# Fitting a minibinder to an HTH hxlR-type domain

The binder covers a mostly helical surface of its target, an HTH hxlR-type domain-containing protein. Aromatic and aliphatic side chains lie there alongside a short loop and several charged groups. The binder is a helical miniprotein of 72 residues.

Target sequence: MAIENVKCPITSFLMLVGGKWKPIILYYLALGPKRFGEIDVRINGLSRKVLTEQLKELERDGFVTRKAYRESPPRVEYELTAEGSSLSNVFDSMEAWVNQYKEKMS

Starting binder sequence: SRAAEAAGESDPEAARAFRDLLILQASLRVQEAKETGASPEKLEDEKSFLRGLKEIAKDDPEALATIELFLQ

Predicted starting complex, target first:
């Protein structure tokens, strides 16, 4: 399901960051840069193949960046981009609206 | 600012926001599995994932209460 075929902005957003695995990957990367294995060990039930695919999608969409450090053996880390971190602003706005809505209805 | 300081560092505000999204989506998947009559294996898989999120929600009683509500 390609995002460019979805016309609704809200549905497009949820397809970019939703699903079973992307939110938990984003959560752990918000705690700081991580190596592949550090992400893998935290998420039970997520295969390494699927994690690779999810990270490639997040990188393609500009929410995660992959950095390779010259070491022996080489160290690779993933981290949130500024754009990836800014996704939280959308959820903060949703929460604020809901809290005001609930306050008015009480 | 979160955006400027999050590049290459931890971002606790973003982590909380993603945690809250994660709990919501996992709770809704459990609810959907119940309502659509999903197989016992599928329902337990979704519940197990949601139950595991208690660890990252342990300092937030409202988040824990939400998780417990959907596990029933």
């Amino acid at each position: 399901m390609a995002i460019e075929n979805v016309k609704c902005p809200i549905t497009s957003f949820l397809m970019l960051v939703g699903g079973k695995w992307k939110p938990i990957i984003l959560y752990y990367l918000a705690l700081g840069p991580k190596r592949f294995g550090e992400i893998d060990v935290r998420i039970n039930g997520l295969s390494r193949k699927v994690l690779t695919e999810q990270l490639k999608e997040l990188e393609r969409d500009g929410f995660v960046t992959r950095k390779a450090y010259r070491e022996s053996p080489p160290r690779v880390e993933y981290e949130l981009t500024a754009e990836g971190s800014s996704l939280s602003n959308v959820f903060d706005s949703m929460e604020a609206w809901v809290n005001q809505y609930k306050e008015k209805m009480s | 600012s979160r955006a400027a300081e999050a590049a290459g560092e931890s971002d606790p505000e973003a982590a909380r926001a993603f945690r809250d999204l994660l709990i919501l989506q996992a709770s809704l998947r459990v609810q959907e599995a119940k309502e659509t009559g999903a197989s016992p294996e599928k329902l337990e898989d979704e519940k197990s994932f949601l139950r595991g999120l208690k660890e990252i929600a342990k300092d937030d009683p409202e988040a824990l209460a939400t998780i417990e509500l959907f596990l029933q």

At the start, binder helix 2 makes most of the contacts, with additions from helix 3. Each design below is made from the best design so far and compared with it. All structures and binding effects are computed rather than measured, so they may be mistaken.

## 1. Q25Y

The mutation Q25Y decreases predicted affinity. Binder Q25, in helix 2, only grazes target G18, G19 and P23, and with tyrosine in its place the binder cannot be positioned reliably. A rigid aromatic ring may be too bulky so near the backbone of the target's loop. The starting design is kept.

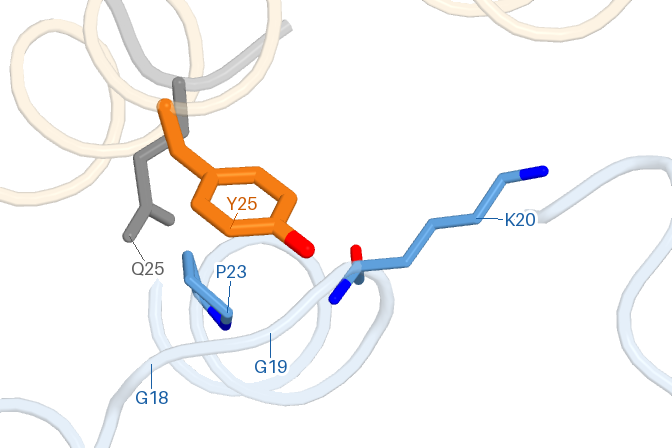
Q25Y near target G18, G19, K20 and P23, with the old side chain in gray, the new one in orange and target residues in blue. Dashes in these pictures mark polar contacts in a single prediction; the text counts only contacts that most of the models share.

## 2. A3Y/R16Y

A3Y/R16Y has a strongly negative predicted effect. Binder A3 in helix 1 lightly touches target A82, while R16 in helix 2 forms salt bridges with target D92 and E95. The variant has no dependable binding geometry. Tyrosine cannot replace arginine's charge, and a ring at position 3 could crowd the interface, so either mutation may be responsible. Neither is retained.

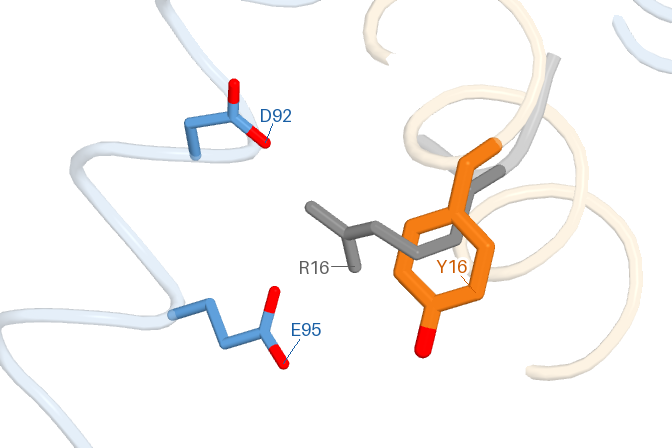
R16Y, laid onto the earlier design's pose, beside target D92 and E95.

## 3. F49P

With F49P, predicted affinity decreases sharply. Binder F49 extends from helix 3 to rest against target K20 and W21, whereas the proline variant finds no clear placement. Proline removes the aromatic surface and lacks the amide hydrogen needed for a helical hydrogen bond, so it may harm both packing and fold. F49 stays.

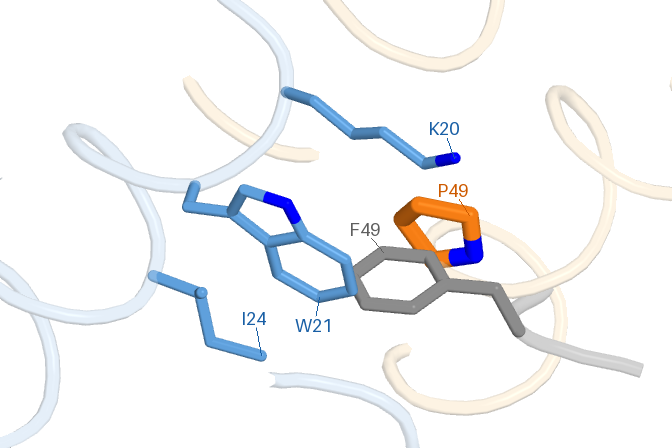
F49P with target K20, W21 and I24.

## 4. A15S/L53R

The pair A15S/L53R causes a large decrease in predicted affinity. Binder A15 in helix 2 sits against target Y27, and L53 in helix 3 brushes target I24. The new contacts cannot be assigned with confidence. Both mutations bring polar groups to largely nonpolar contacts, where shedding water is probably costly, but their effects cannot be separated. Both are dropped.

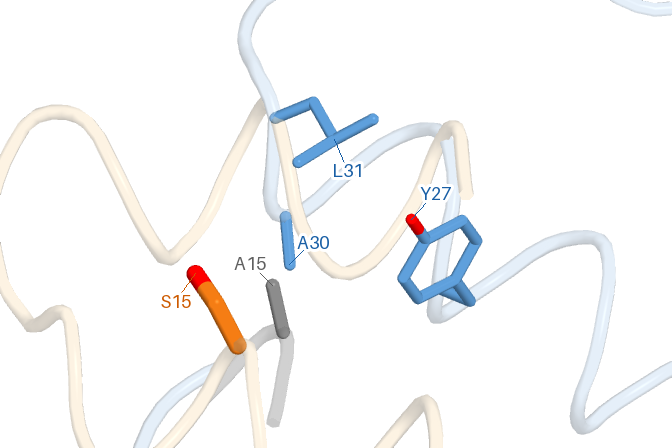
A15S, superimposed on the earlier design's pose, near target Y27, A30 and L31.

## 5. F49S

The predicted effect of F49S is strongly negative. The binder loses the ring that meets target K20 and W21, and no convincing complex emerges. Serine is less disruptive to a helix than proline, yet both fare badly, which suggests that the large hydrophobic side chain itself matters. The start remains the best design so far.

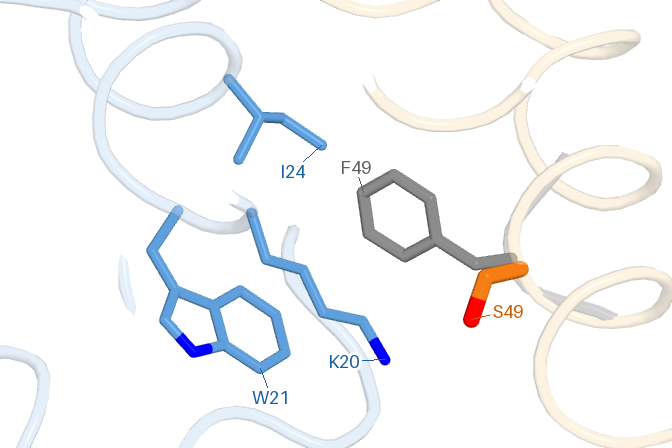
F49S, laid onto the earlier design's pose, with target K20, W21 and I24.

## 6. L22V

L22V greatly increases predicted affinity. At this helix 2 position, leucine and valine both pack against target P23 and I24. The difference appears nearby, where binder F49 gains a contact with target I24. Valine is one carbon smaller and may let the surfaces settle closer together while keeping the contact hydrophobic. L22V is carried forward.

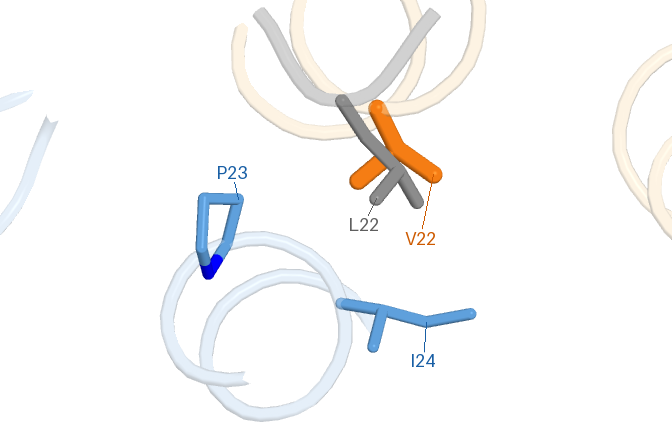
L22V against target P23 and I24.

## 7. L21M/L53K

Adding L21M/L53K decreases predicted affinity steeply. Binder L21 in helix 2 lies against target P23 and F91, and binder L53 just reaches target I24. After the change, the binding geometry is uncertain. Methionine is hydrophobic but more flexible than leucine, while lysine adds a charge. As in design 4, a positive residue at position 53 may be unwelcome, although neither design isolates it. The pair is discarded.

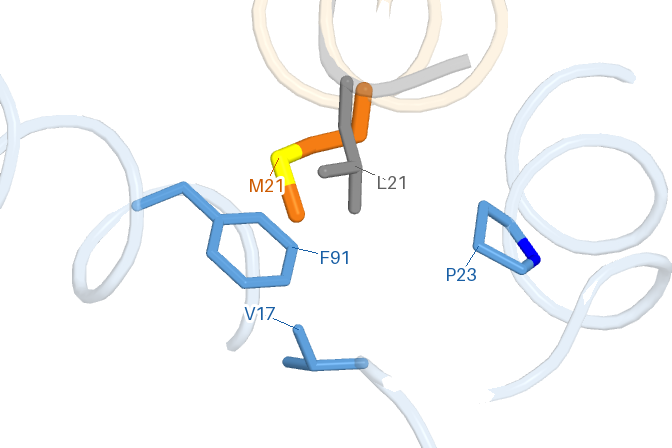
L21M, placed on the earlier design's pose, near target V17, P23 and F91.

## 8. S10T/A14L/L21F

Together, S10T/A14L/L21F have a negative predicted effect. Binder S10, in the loop before helix 2, touches target L31, but threonine holds no consistent contact. Leucine at binder position 14 turns a light touch on target A30 and S85 into packing, and binder F21 adds target L14 to the existing partners P23 and F91.

Elsewhere, binder A17 gains target F91 and binder D45 pairs with target K20, while binder R16 loses its salt bridge to target D92. The added contacts apparently do not offset the costs, and the L22V variant remains the best design so far.

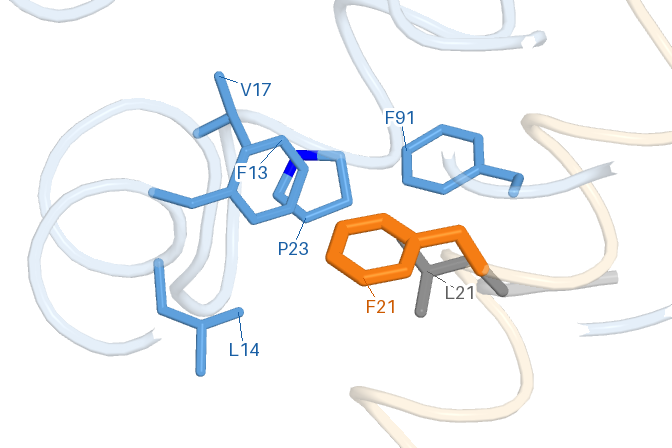
L21F among target F13, L14, V17, P23 and F91.

## 9. S10D/V22L

Predicted affinity decreases greatly with S10D/V22L. Binder position 10 still touches target L31, and position 22 still meets target P23 and I24. Binder A17 gains target F91, but binder F49 loses target I24. This mirrors design 6 and points to the returning leucine, though the aspartate may also contribute. The binder keeps S10 and V22.

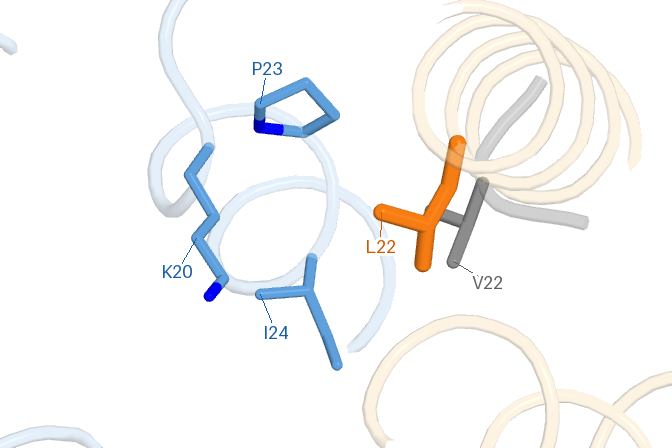
V22L beside target K20, P23 and I24.

## 10. R29Q

On its own, R29Q decreases predicted affinity. Binder R29 in helix 2 lies against target K20, whereas glutamine makes no lasting contact with the target. Arginine and lysine are both positive, but their long hydrocarbon segments can pack together, and that packing may be worth more than relief from repulsion. R29 is retained.

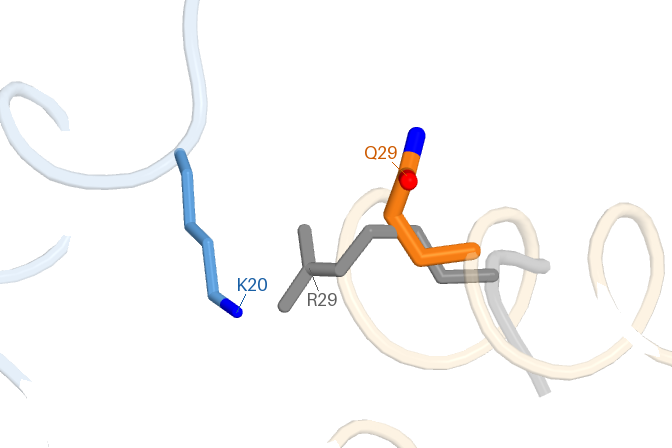
R29Q next to target K20.

## 11. A14L/A17K/L21F

The combination A14L/A17K/L21F increases predicted affinity. All three positions lie on one face of helix 2. Binder L14 packs against target A30, S85 and S88, which alanine only skimmed. Where binder A17 touched just target S88, K17 hydrogen-bonds to that serine, lies along target F91 and forms a salt bridge with target D92. Binder F21 keeps target P23 and F91 and also reaches target L14, V17 and G18.

Binder A15 gains target L31, while the contacts of binder R16 with target D92 and binder F49 with target I24 are lost. Design 8 shares two of these mutations, so the difference lies in adding A17K, leaving out S10T, or both. Lysine plausibly suits this site because its stem can cover an aromatic ring while its tip reaches an acid. All three mutations are carried forward.

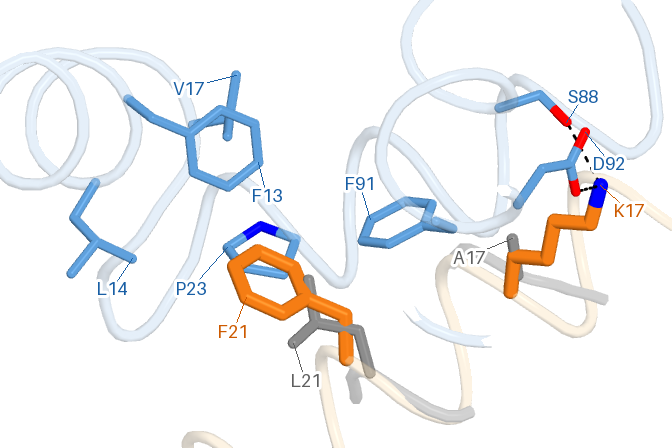
L21F and A17K with target F13, L14, V17, P23, S88, F91 and D92.

## 12. Q25H/R29Q

For Q25H/R29Q, the predicted effect is negative. Binder Q25 makes glancing contact with target L14, G18 and G19, and histidine packs more closely, against target G19 and K20. Glutamine at binder position 29 again gives up arginine's contact with target K20. Given design 10, R29Q could account for the result, leaving the histidine's own effect unknown. Neither mutation is kept.

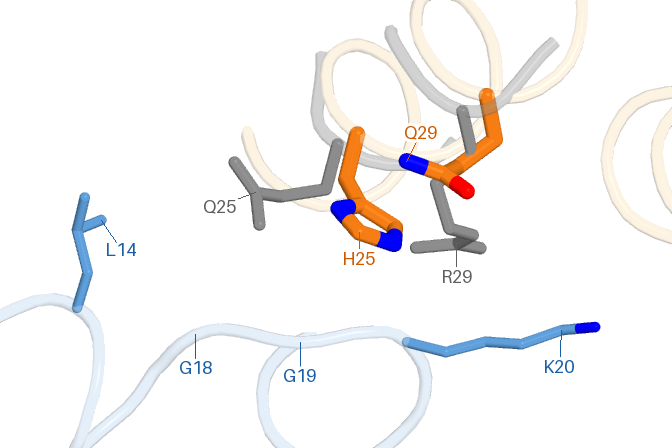
Q25H and R29Q near target L14, G18, G19 and K20.

## 13. E9L/D11V

E9L/D11V has a positive predicted effect. In the binder's loop, E9 grazes target L31 and G32, while L9 instead grazes target S88. At the start of helix 2, the backbone hydrogen bond between binder D11 and target A30 gives way to packing of V11 against target L31.

Helix 1 also engages, with binder A3 touching target L80 and making a backbone hydrogen bond to target S85, although binder R2 approaches the like charge of target K67. Binder L14 loses its packing with target S88, binder K17 its hydrogen bond to that serine, and binder F21 its contact with target L14. Replacing two acids with nonpolar residues may help this end of the binder settle onto the target. The pair joins the best design so far.

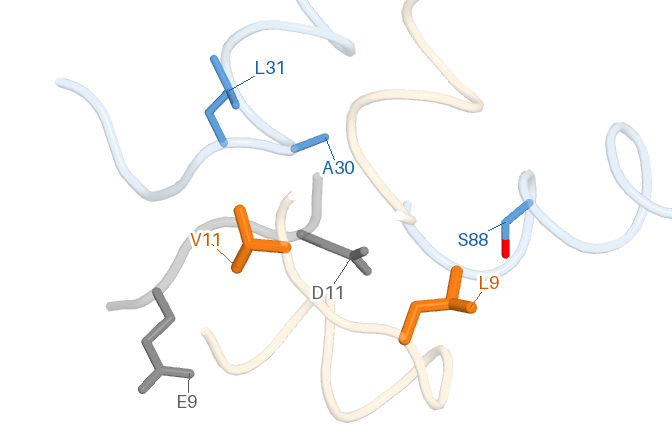
D11V and E9L with target A30, L31 and S88.

## 14. A15W/V22W

A15W/V22W brings a steep decrease in predicted affinity. Binder A15 fits against target Y27 and L31, and binder V22 against target P23 and I24. With two tryptophans, the complex has no reliable arrangement. Crowding is a likely cause, since even leucine does worse than valine at position 22, but the share of each mutation is unknown. The small residues stay.

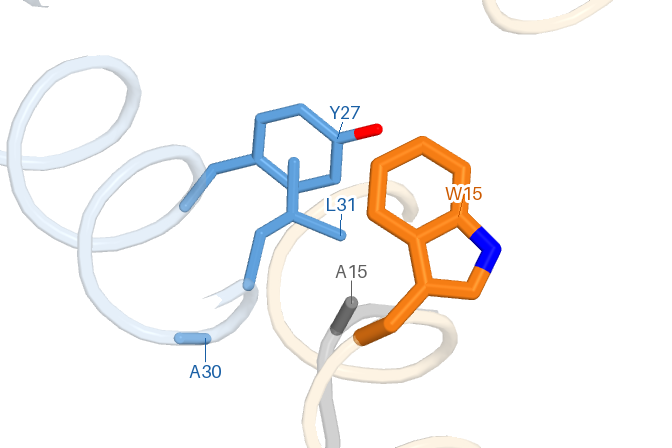
A15W, overlaid on the earlier design's pose, beside target Y27, A30 and L31.

## 15. R2V/R19V/F49W

The triple mutation R2V/R19V/F49W is strongly negative in its predicted effect. Beforehand, binder R2 lies near target K67, R19 rests on target Y27, and F49 is modelled against target K20, W21 and I24. The variant cannot be placed with confidence. Any relief of repulsion at position 2 may be outweighed by poorer coverage of target Y27, an oversized ring at position 49, or both. None of the three is adopted.

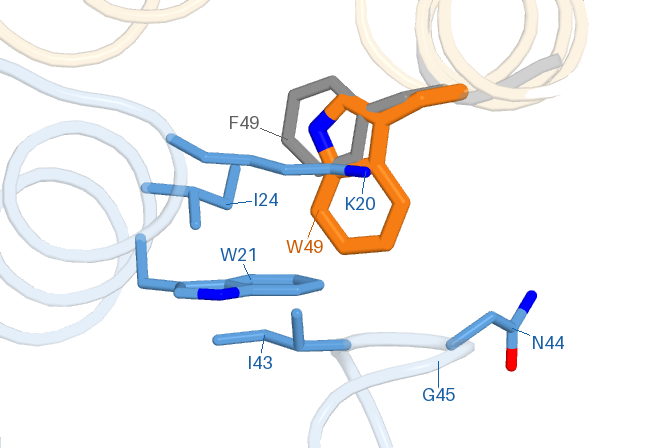
F49W, laid onto the earlier design's pose, with target K20, W21, I24, I43, N44 and G45.

## 16. R19I

R19I greatly decreases predicted affinity. Both side chains pack against target Y27 from helix 2. Binder R29 gains a hydrogen bond to the backbone of target G19, and its charge moves away from target K20. These contacts do not explain the loss. Arginine's long, positively charged side chain may suit the tyrosine ring better than a short, branched one does. R19 is kept.

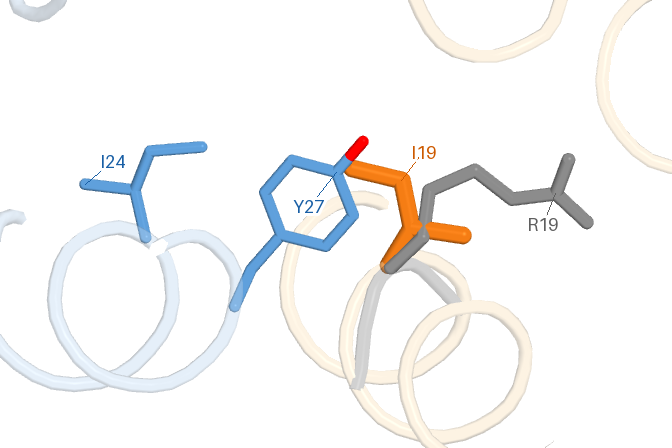
R19I beside target I24 and Y27.

## The best design overall

Design 13 ranks highest, with a large increase in predicted affinity over the start and a confidently modelled interface. It carries E9L/D11V/A14L/A17K/L21F/L22V.

Final binder sequence: SRAAEAAGLSVPELARKFRDFVILQASLRVQEAKETGASPEKLEDEKSFLRGLKEIAKDDPEALATIELFLQ

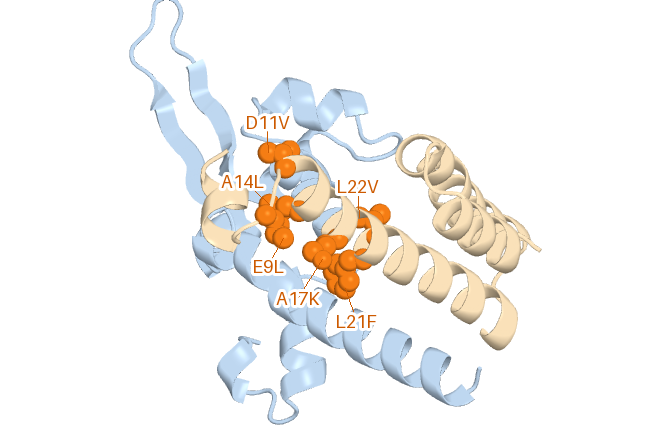
The whole final complex, with the target in pale blue, the binder in pale orange and side chains that differ from the start as orange spheres.

## What this target wants from a binder

The predictions favor a hydrophobic face on helix 2 with carefully matched side-chain sizes. Binder F18, which was never varied, contacts target L26, Y27, A30, L80, L87 and F91, while binder F21 covers target F13, V17, P23 and F91. Small residues are favored beside these rings: A15 against target Y27 and L31, and especially V22 against target P23 and I24. Helix 3 supplies F49 for target K20, W21 and I24. Nonpolar residues at binder positions 9, 11 and 14 are also favored, though, like F21 and K17, only as tested in combinations.

Around this core, the predictions favor long, positive side chains that can also pack. Binder K17 crosses target F91 to reach target D92 and E95, R19 lies on target Y27, and R29 runs beside target K20, which also pairs with binder D45.

The clearest changes to avoid in the binder are proline or serine at position 49, leucine at 22, isoleucine at 19, tyrosine at 25 and glutamine at 29. Combined mutations also argue, less directly, against tryptophan at 15 or 22 and positive charge at 53. Across this surface, predicted affinity appears to depend more on how well a side chain fits than on how large or hydrophobic it is.